Substitutions in an antibody Fv directed at an AraC family regulator

The starting design is an antibody Fv, a pair of heavy and light variable domains, and it has no reliably predicted position on its target. That target is an AraC family transcriptional regulator from Bacteroidota, possibly just one domain of the protein.

Target sequence: MLRTLTGQSTQQHIHDKLIEQAKEQLAITGLSVSEVAYALGFEHPQSFSRLFKTKTDLSPLAFRQSFQHN

Starting design: VH: EVQLLESGGGLVQPGGSLRLSCAASGFTFSDSDMSWVRQAPGKGLEWVSSIEPDGGSTYYADSVKGRFTISRDNSKNTLYLQMNSLRAEDTAVYYCARLFGFDDFDPDGAGVWGQGTTVTVSS VL: QAVLTQPASLSASPGASASLTCTLRSGINVGRKEVYWYQQKPGSPPQYLLRYVNDSLKQQGSGVPSRFSGSKDASANAGILLISGLQSEDEADYYCMIFRGISDVFGGGTKLTVL

Folding the sequences together gives this model.
């Protein structure tokens, strides 16, 4: 479980940074979606997947696939 | 073997309250994002609410925000929907659903639905 | 405007193919969306059929026959459910869904009649 933060703009900046780190990991590493989630500090991979979809409109796997087809 | 079973529906007057329950089995409930989806008689599916695995973040459709509360008890593998200030337009079959898989592409994970429980709000 | 638009009804003959469309609102690019499809028979809960992003990233639901398939029409900004070799048991309501913002969004559904 990612530690809850108060203040929406502070939480948004932390989430944006996590998502940029996630994109980097998904593009470069061979880690599974769950392994990326754990590496970023998520206790539950589905919480990571939901945040990633919320911020990017793509699942982590779909994002990885679109990057690899470039 | 993956099952979701809703209960707690019934007939209630406008302004009344009901609490729906959904018992889950056959998967790791505490790792799953869970949702309520409703269907009014003769109408389509409408997402109502979702809750993250740890219960820390909850999401609501505008039509129910402030009146409905989603919650979960991971020790009992149970999802809840507390419905307050009920209106006639809340009349529907309410489905408990897991709409996301653990790893996004689990064949069993993207579409687990219960049988539904009927809520009728009658004036 | 609705986020997802589906025709209310569609009819097709046994053995034929049916192409069910799910058009996304202007401003939402179907090419970058996971499109989910659900089947609902009268008196029953919905059942997951499949999800489709592209030909390299798609998933058939458990037990769903291969005659159900997904695709997209980018020029129409639409997801497509193709059902080939129609059988009488395919008569049902069909819903598309996408994840948008913080929520799941369903289309209005298409009632498929097999005559």
């Amino acid at each position: 479980m990612l530690r809850t933060l108060t203040g929406q703009s502070t939480q948004q900046h932390i989430h944006d940074k996590l998502i940029e780190q996630a994109k980097e990991q998904l593009a470069i590493t061979g880690l599974s979606v769950s392994e990326v989630a754990y590496a970023l500090g998520f206790e539950h991979p589905q919480s990571f997947s939901r945040l990633f979809k919320t911020k990017t409109d793509l699942s982590p796997l779909a994002f990885r696939q679109s990057f690899q087809h470039n | 073997e993956v099952q979701l079973l809703e209960s707690g529906g019934g007939l209630v007057q406008p302004g009344g309250s009901l609490r729906l329950s959904c018992a889950a089995s056959g998967f790791t409930f505490s790792d799953s994002d869970m949702s309520w989806v409703r269907q009014a008689p003769g109408k389509g599916l409408e997402w109502v609410s979702s809750i993250e695995p740890d219960g820390g973040s909850t999401y609501y459709a505008d039509s129910v925000k402030g009146r409905f509360t989603i919650s979960r008890d991971n020790s009992k593998n149970t999802l809840y929907l507390q419905m307050n200030s009920l209106r006639a337009e809340d009349t529907a079959v309410y489905y408990c659903a897991r709409l996301f898989g653990f790893d996004d592409f689990d064949p069993d994970g993207a579409g687990v639905w219960g049988q539904g429980t009927t809520v009728t709000v009658s004036s | 405007q609705a986020v997802l638009t589906q025709p209310a009804s569609l009819s097709a003959s046994p053995g034929a193919s049916a192409s069910l469309t799910c058009t996304l609102r202007s401003g939402i690019n179907v090419g970058r969306k996971e499109v989910y499809w659900y089947q609902q028979k009268p008196g029953s809960p919905p059942q997951y059929l499949l999800r489709y992003v592209n030909d390299s990233l798609k998933q058939q639901g458990s037990g769903v026959p291969s005659r159900f398939s997904g695709s997209k029409d980018a020029s129409a900004n639409a997801g497509i459910l193709l059902i080939s070799g129609l059988q009488s048991e395919d008569e049902a309501d069909y819903y598309c869904m996408i994840f948008r913002g913080i929520s799941d969004v369903f289309g209005g559904g298409t009632k498929l009649t097999v005559l």

Every structure and outcome here comes from computation, and none has been measured at the bench. Residues are numbered sequentially along each chain, without an antibody numbering scheme. Each mutant is made from, and compared with, the best design so far, which we call the reference.

1. What happens if we change light Phe99 to Trp, enlarging an aromatic ring in CDR-L3? With the starting complex so uncertain, we cannot say what the phenylalanine touches. Predicted binding is unchanged. The mutant is no more firmly placed on the target, so there are no contacts to interpret, and the starting design remains the reference.

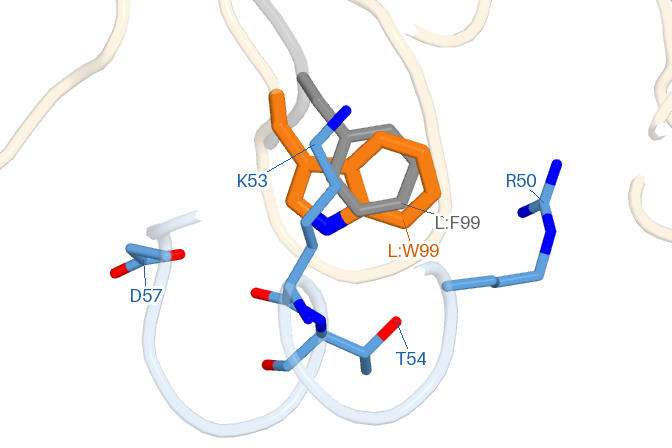
Light Phe99 to Trp, with the old side chain in gray, the new one in orange, and target Arg50, Lys53, Thr54 and Asp57 in blue. Dashes in these pictures mark polar contacts in a single prediction; the text counts only contacts that most of the models share.

2. How about heavy Asp33 to Leu, which trades a negative charge in CDR-H1 for a hydrocarbon side chain? The aspartate has no partners we can assign either. This substitution reduces predicted binding. The complex stays unresolved, so we can only suspect that the charge or polarity is useful here.

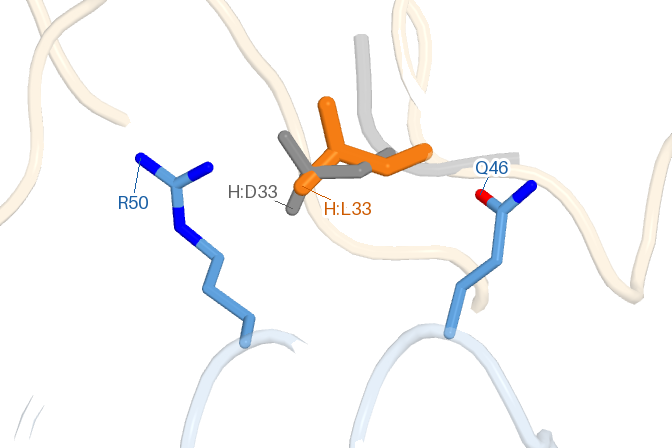
Heavy Asp33 to Leu, shown with target Gln46 and Arg50.

3. Does a hydroxyl matter, as in light Phe99 to Tyr? We begin again from a ring whose contacts are unknown. Predicted binding is reduced. No dependable arrangement emerges for this mutant, and the structures do not explain why tyrosine costs something when tryptophan does not.

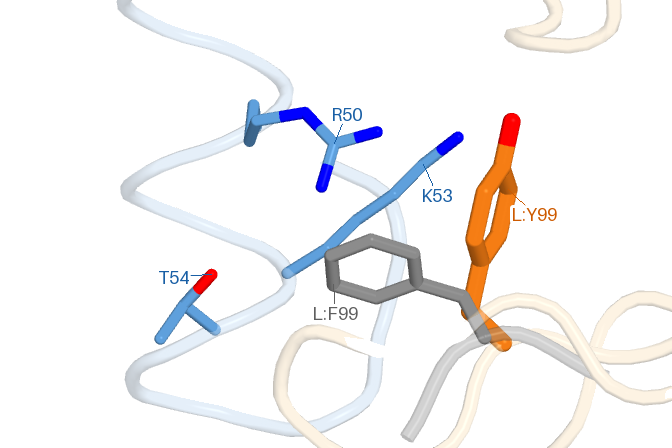
Light Phe99 to Tyr, shown with target Arg50, Lys53 and Thr54.

4. What would you expect from heavy Asp33 to Glu? The aspartate, still without assignable contacts, gives way to an acid one methylene longer. Predicted binding is greatly improved, and this mutant becomes the reference. The Fv now has a defined seat, where heavy Glu33 rests against target Arg50, forms a salt bridge with it, and makes a backbone hydrogen bond to target Gln46. Since leucine does worse than aspartate and glutamate much better, the position probably needs both a negative charge and enough reach to bring it to the arginine.

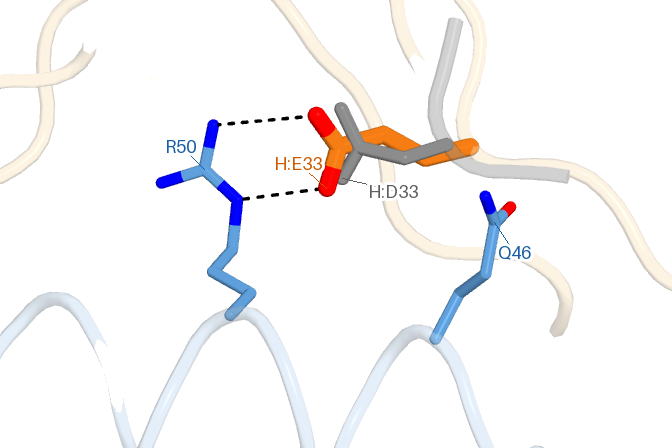
Heavy Asp33 to Glu, shown with target Gln46 and Arg50.

5. What follows from heavy Tyr59 to Met in CDR-H2? The tyrosine lies against target Arg50, and methionine offers a flexible nonpolar chain in its place. Predicted binding is sharply reduced. The Fv once more lacks a trustworthy placement. A flat aromatic ring is a good partner for arginine's guanidinium group, and that pairing may help anchor the complex.

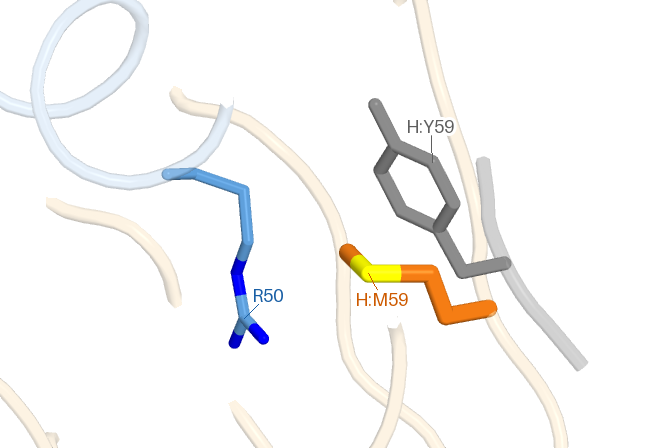
Heavy Tyr59 to Met, shown with target Arg50.

6. How does the design respond to light Val53 to Ala? This CDR-L2 valine only grazes target Ala62. The result is a large reduction in predicted binding. Alanine keeps no consistent contact with the target, and although light Phe99 now meets target Thr54, heavy Asp104 loses its hydrogen bonds to the backbone and side chain of target Ser34. Effects that spread to the other chain suggest that the valine supports the arrangement of the loops.

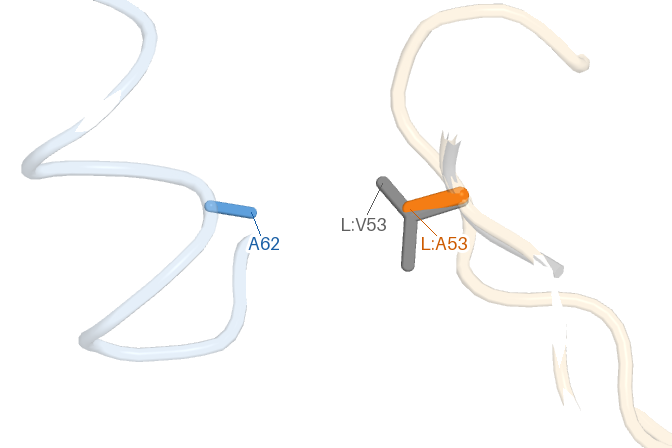
Light Val53 to Ala, shown with target Ala62.

7. What about light Ile102 to Pro, which restricts the backbone of CDR-L3? The isoleucine makes a backbone hydrogen bond to target Arg50. Predicted binding is improved, and the proline joins heavy Glu33 in the reference. The bond to Arg50 persists, while light Gly101 loses its backbone hydrogen bond to target Thr54. Contacts alone do not explain the gain, but proline may hold the loop in a shape suited to the arginine.

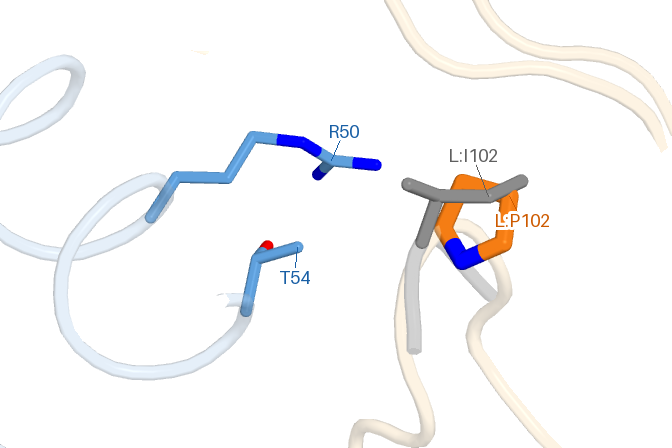
Light Ile102 to Pro, shown with target Arg50 and Thr54.

8. What does a long, positive side chain do in CDR-H1, with heavy Ser32 to Arg? The serine is only in marginal contact with target Gln46. This mutant has improved predicted binding and becomes the reference. The arginine is just as marginal at Gln46, but light Leu57 now settles against target Gln65. The benefit may therefore be indirect, through a small shift in how the Fv sits.

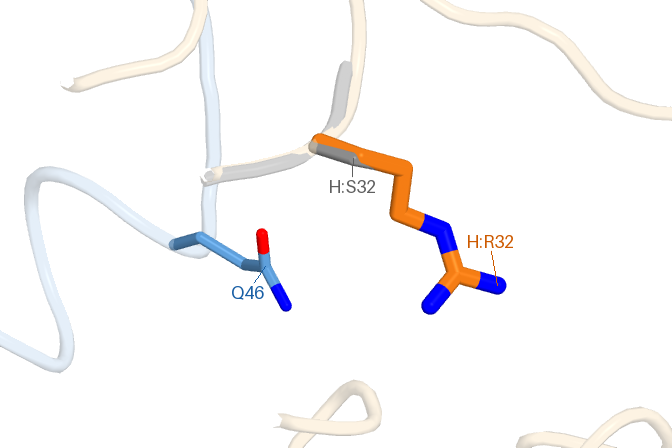
Heavy Ser32 to Arg, shown with target Gln46.

9. What comes of adding a side chain in CDR-H3, with heavy Gly101 to Leu? Glycine bonds through its backbone to target Gln46. Predicted binding stays about the same, so the reference keeps glycine. Leucine merely brushes Gln46, while light Glu34 gains a salt bridge with target Lys53, which perhaps offsets the missing hydrogen bond.

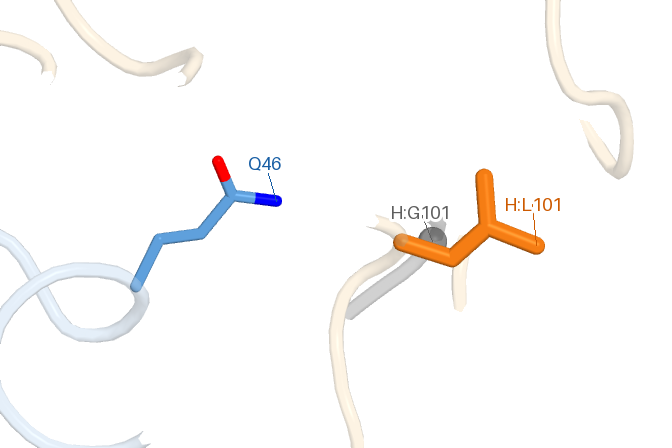
Heavy Gly101 to Leu, shown with target Gln46.

10. Which way does heavy Asp54 to Ile take us? This CDR-H2 aspartate sits just within reach of target His44. Predicted binding is reduced. Isoleucine touches the histidine no more firmly, and heavy Asp31 gains a hydrogen bond to it. These contacts do not account for the loss, though a branched hydrophobic residue may fit this loop less well than a small polar one.

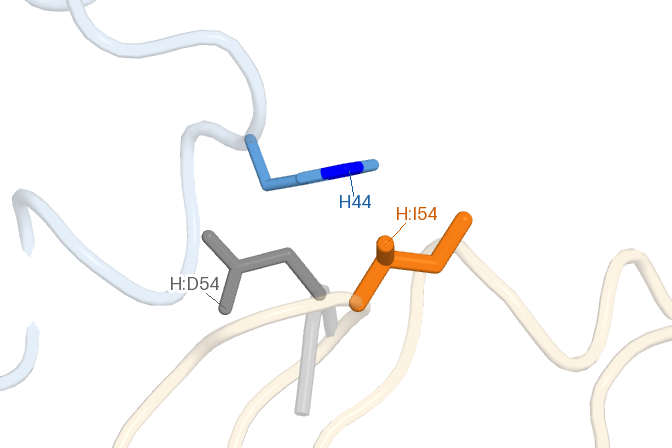
Heavy Asp54 to Ile, shown with target His44.

11. What if we trim heavy Glu52 to Ala in the same loop? The glutamate hydrogen bonds to target Ser47 and lies alongside target Arg50. We see reduced predicted binding. Alanine retains only a faint contact with Ser47, and the likely cost is the loss of a polar side chain long enough to engage that face of the helix.

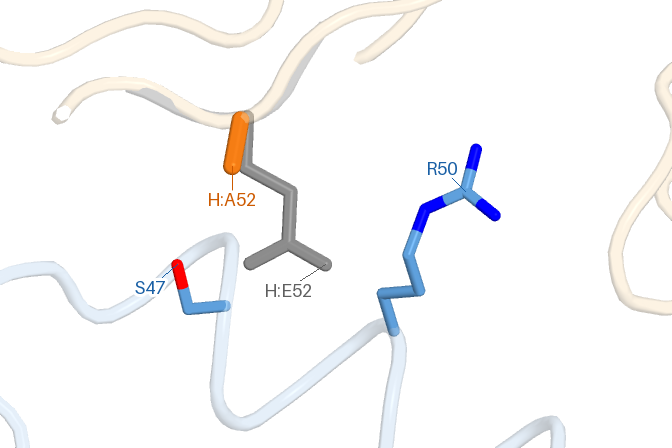
Heavy Glu52 to Ala, shown with target Ser47 and Arg50.

12. How does light Arg32 to Asn fare? This CDR-L1 arginine forms a salt bridge with target Asp57, hydrogen bonds to the backbone of target Thr56, and leans on target Asp57 and Leu58. Predicted binding is essentially unchanged, and the reference stands. Asparagine only skims Leu58, and light Leu57 loses its contact with target Gln65. The arginine's interactions apparently contribute less than their appearance suggests.

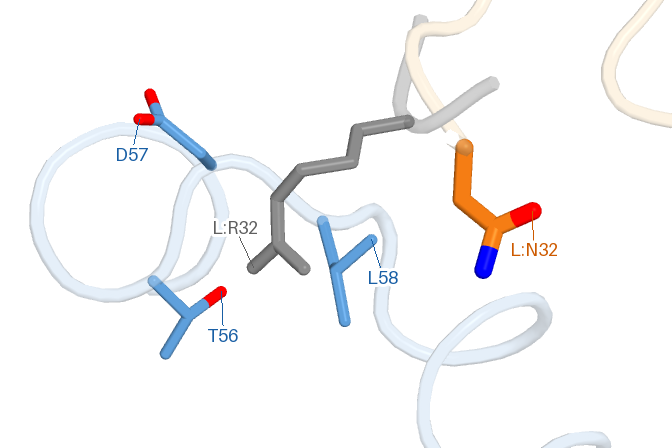
Light Arg32 to Asn, shown with target Thr56, Asp57 and Leu58.

13. And if we reverse the charge, with light Arg32 to Glu? We start from the same arginine, paired with target Asp57 and touching its neighbors. Again predicted binding holds level, and arginine stays. Glutamate lies against target Asp57 and Leu58, despite bringing like charges together. Taken with the asparagine result, this suggests a tolerant site, perhaps one where water screens the charges.

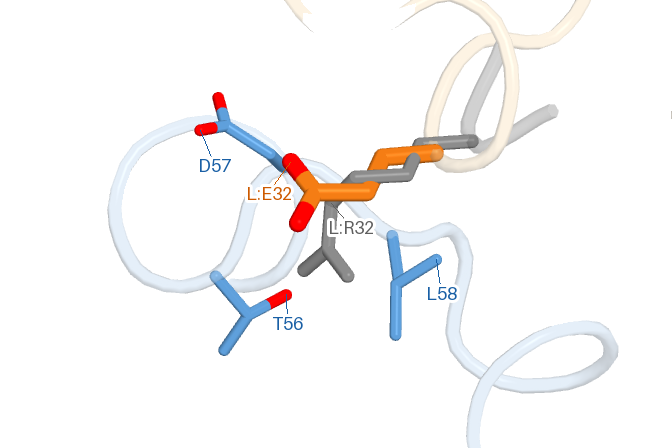
Light Arg32 to Glu, shown with target Thr56, Asp57 and Leu58.

14. What is the effect of lengthening a polar residue in CDR-L2, with light Ser56 to Gln? The serine hydrogen bonds to target Gln65. There is no appreciable change in predicted binding, and the substitution is not kept. Glutamine makes only a glancing contact with Gln65, so the serine's bond seems dispensable.

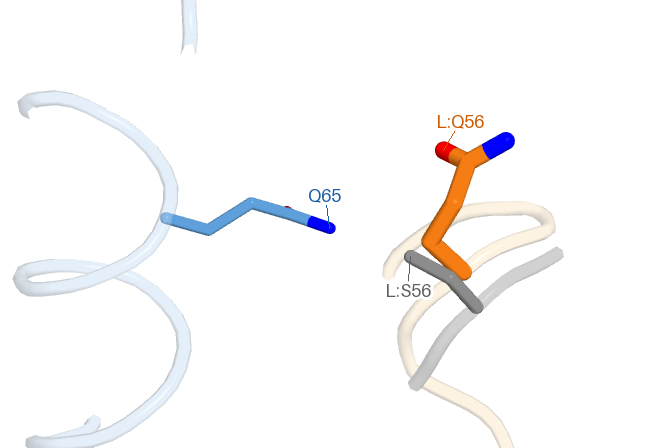
Light Ser56 to Gln, shown with target Gln65.

15. Where does light Phe99 to Asn leave us? In the current reference, the ring rests on target Arg50 and Lys53. Predicted binding is greatly reduced. Asparagine hardly reaches either residue, and Arg50 also loses its contact with heavy Glu52 and its bond to light Pro102, bonding to the backbone of light Gly101 instead. Heavy Glu52 now presses on target Ser47, and heavy Asp54 on target His44. A broad nonpolar ring probably supports the long basic side chains, which would fit the earlier tolerance of tryptophan and the penalty for tyrosine's hydroxyl.

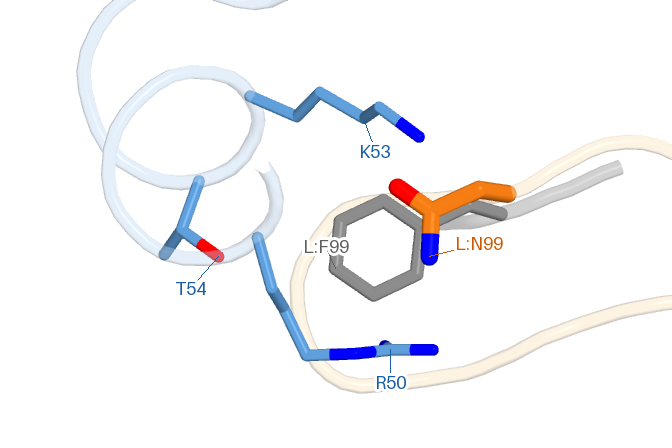
Light Phe99 to Asn, shown with target Arg50, Lys53 and Thr54.

16. What happens with light Pro102 to Met? Proline's backbone hydrogen bonds to target Arg50, and methionine allows the loop more freedom. The substitution reduces predicted binding. That bond disappears, leaving slight contacts with target Arg50 and Thr54, while heavy Asp54 comes to rest on target His44. This is consistent with proline holding the backbone in a useful position.

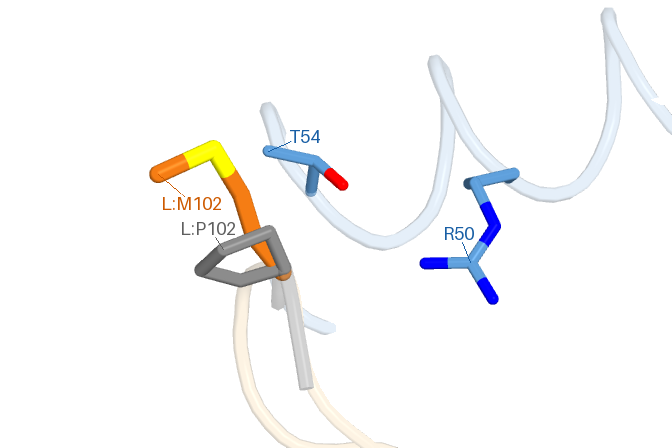
Light Pro102 to Met, shown with target Arg50 and Thr54.

17. How does an aromatic ring compare, with light Pro102 to Tyr? The starting point is again proline and its backbone bond to target Arg50. Predicted binding is strongly reduced. The bond survives, but heavy Glu52 loses contact with target Arg50, heavy Asp104 with target Ser32, and light Arg32 with target Leu58. Heavy Asp54 meets target His44 and nears the like charge of target Glu43, while light Glu34 gains a salt bridge to target Lys53. The bulky ring seems to shift the wider interface unfavorably.

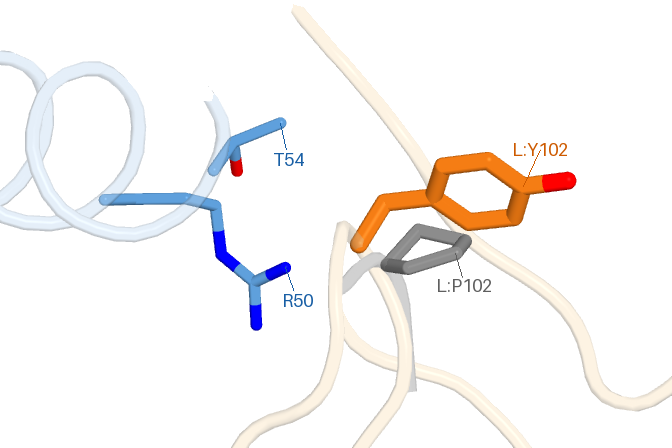
Light Pro102 to Tyr, shown with target Arg50 and Thr54.

The highest ranked design is mutant 8, which carries heavy Asp33 to Glu, light Ile102 to Pro and heavy Ser32 to Arg. Its predicted binding is greatly improved over the start, and its interface is modelled with confidence.

Final design: VH: EVQLLESGGGLVQPGGSLRLSCAASGFTFSDREMSWVRQAPGKGLEWVSSIEPDGGSTYYADSVKGRFTISRDNSKNTLYLQMNSLRAEDTAVYYCARLFGFDDFDPDGAGVWGQGTTVTVSS VL: QAVLTQPASLSASPGASASLTCTLRSGINVGRKEVYWYQQKPGSPPQYLLRYVNDSLKQQGSGVPSRFSGSKDASANAGILLISGLQSEDEADYYCMIFRGPSDVFGGGTKLTVL

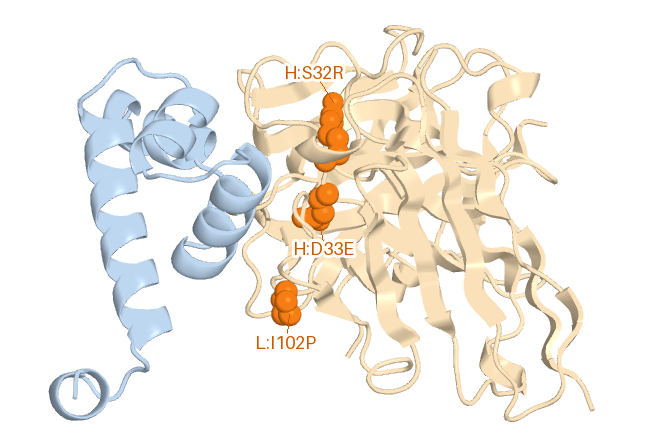
The whole final complex, with the target in pale blue, the binder in pale orange, and side chains that differ from the start as orange spheres.

So what does this target want from a binder? The predictions favor surrounding target Arg50 and its helix with long acidic side chains at heavy 33 and 52, tyrosine at heavy 59, phenylalanine at light 99 and proline at light 102. CDR-H3 extends the modelled interface, with backbone bonds to target Gln46, heavy Asp103 bonding to target Ser49, and heavy Asp104 to target Val33 and Ser34, although neither aspartate is varied here. The predictions also favor heavy Arg32, heavy Asp54 and light Val53, despite their scant direct contact, whereas light 32, light 56 and heavy 101 tolerate the substitutions tried. They argue against shortening or neutralizing the glutamates around target Arg50, removing the aromatic rings beside it, shrinking light Val53, or replacing light Pro102 with a flexible or bulky residue.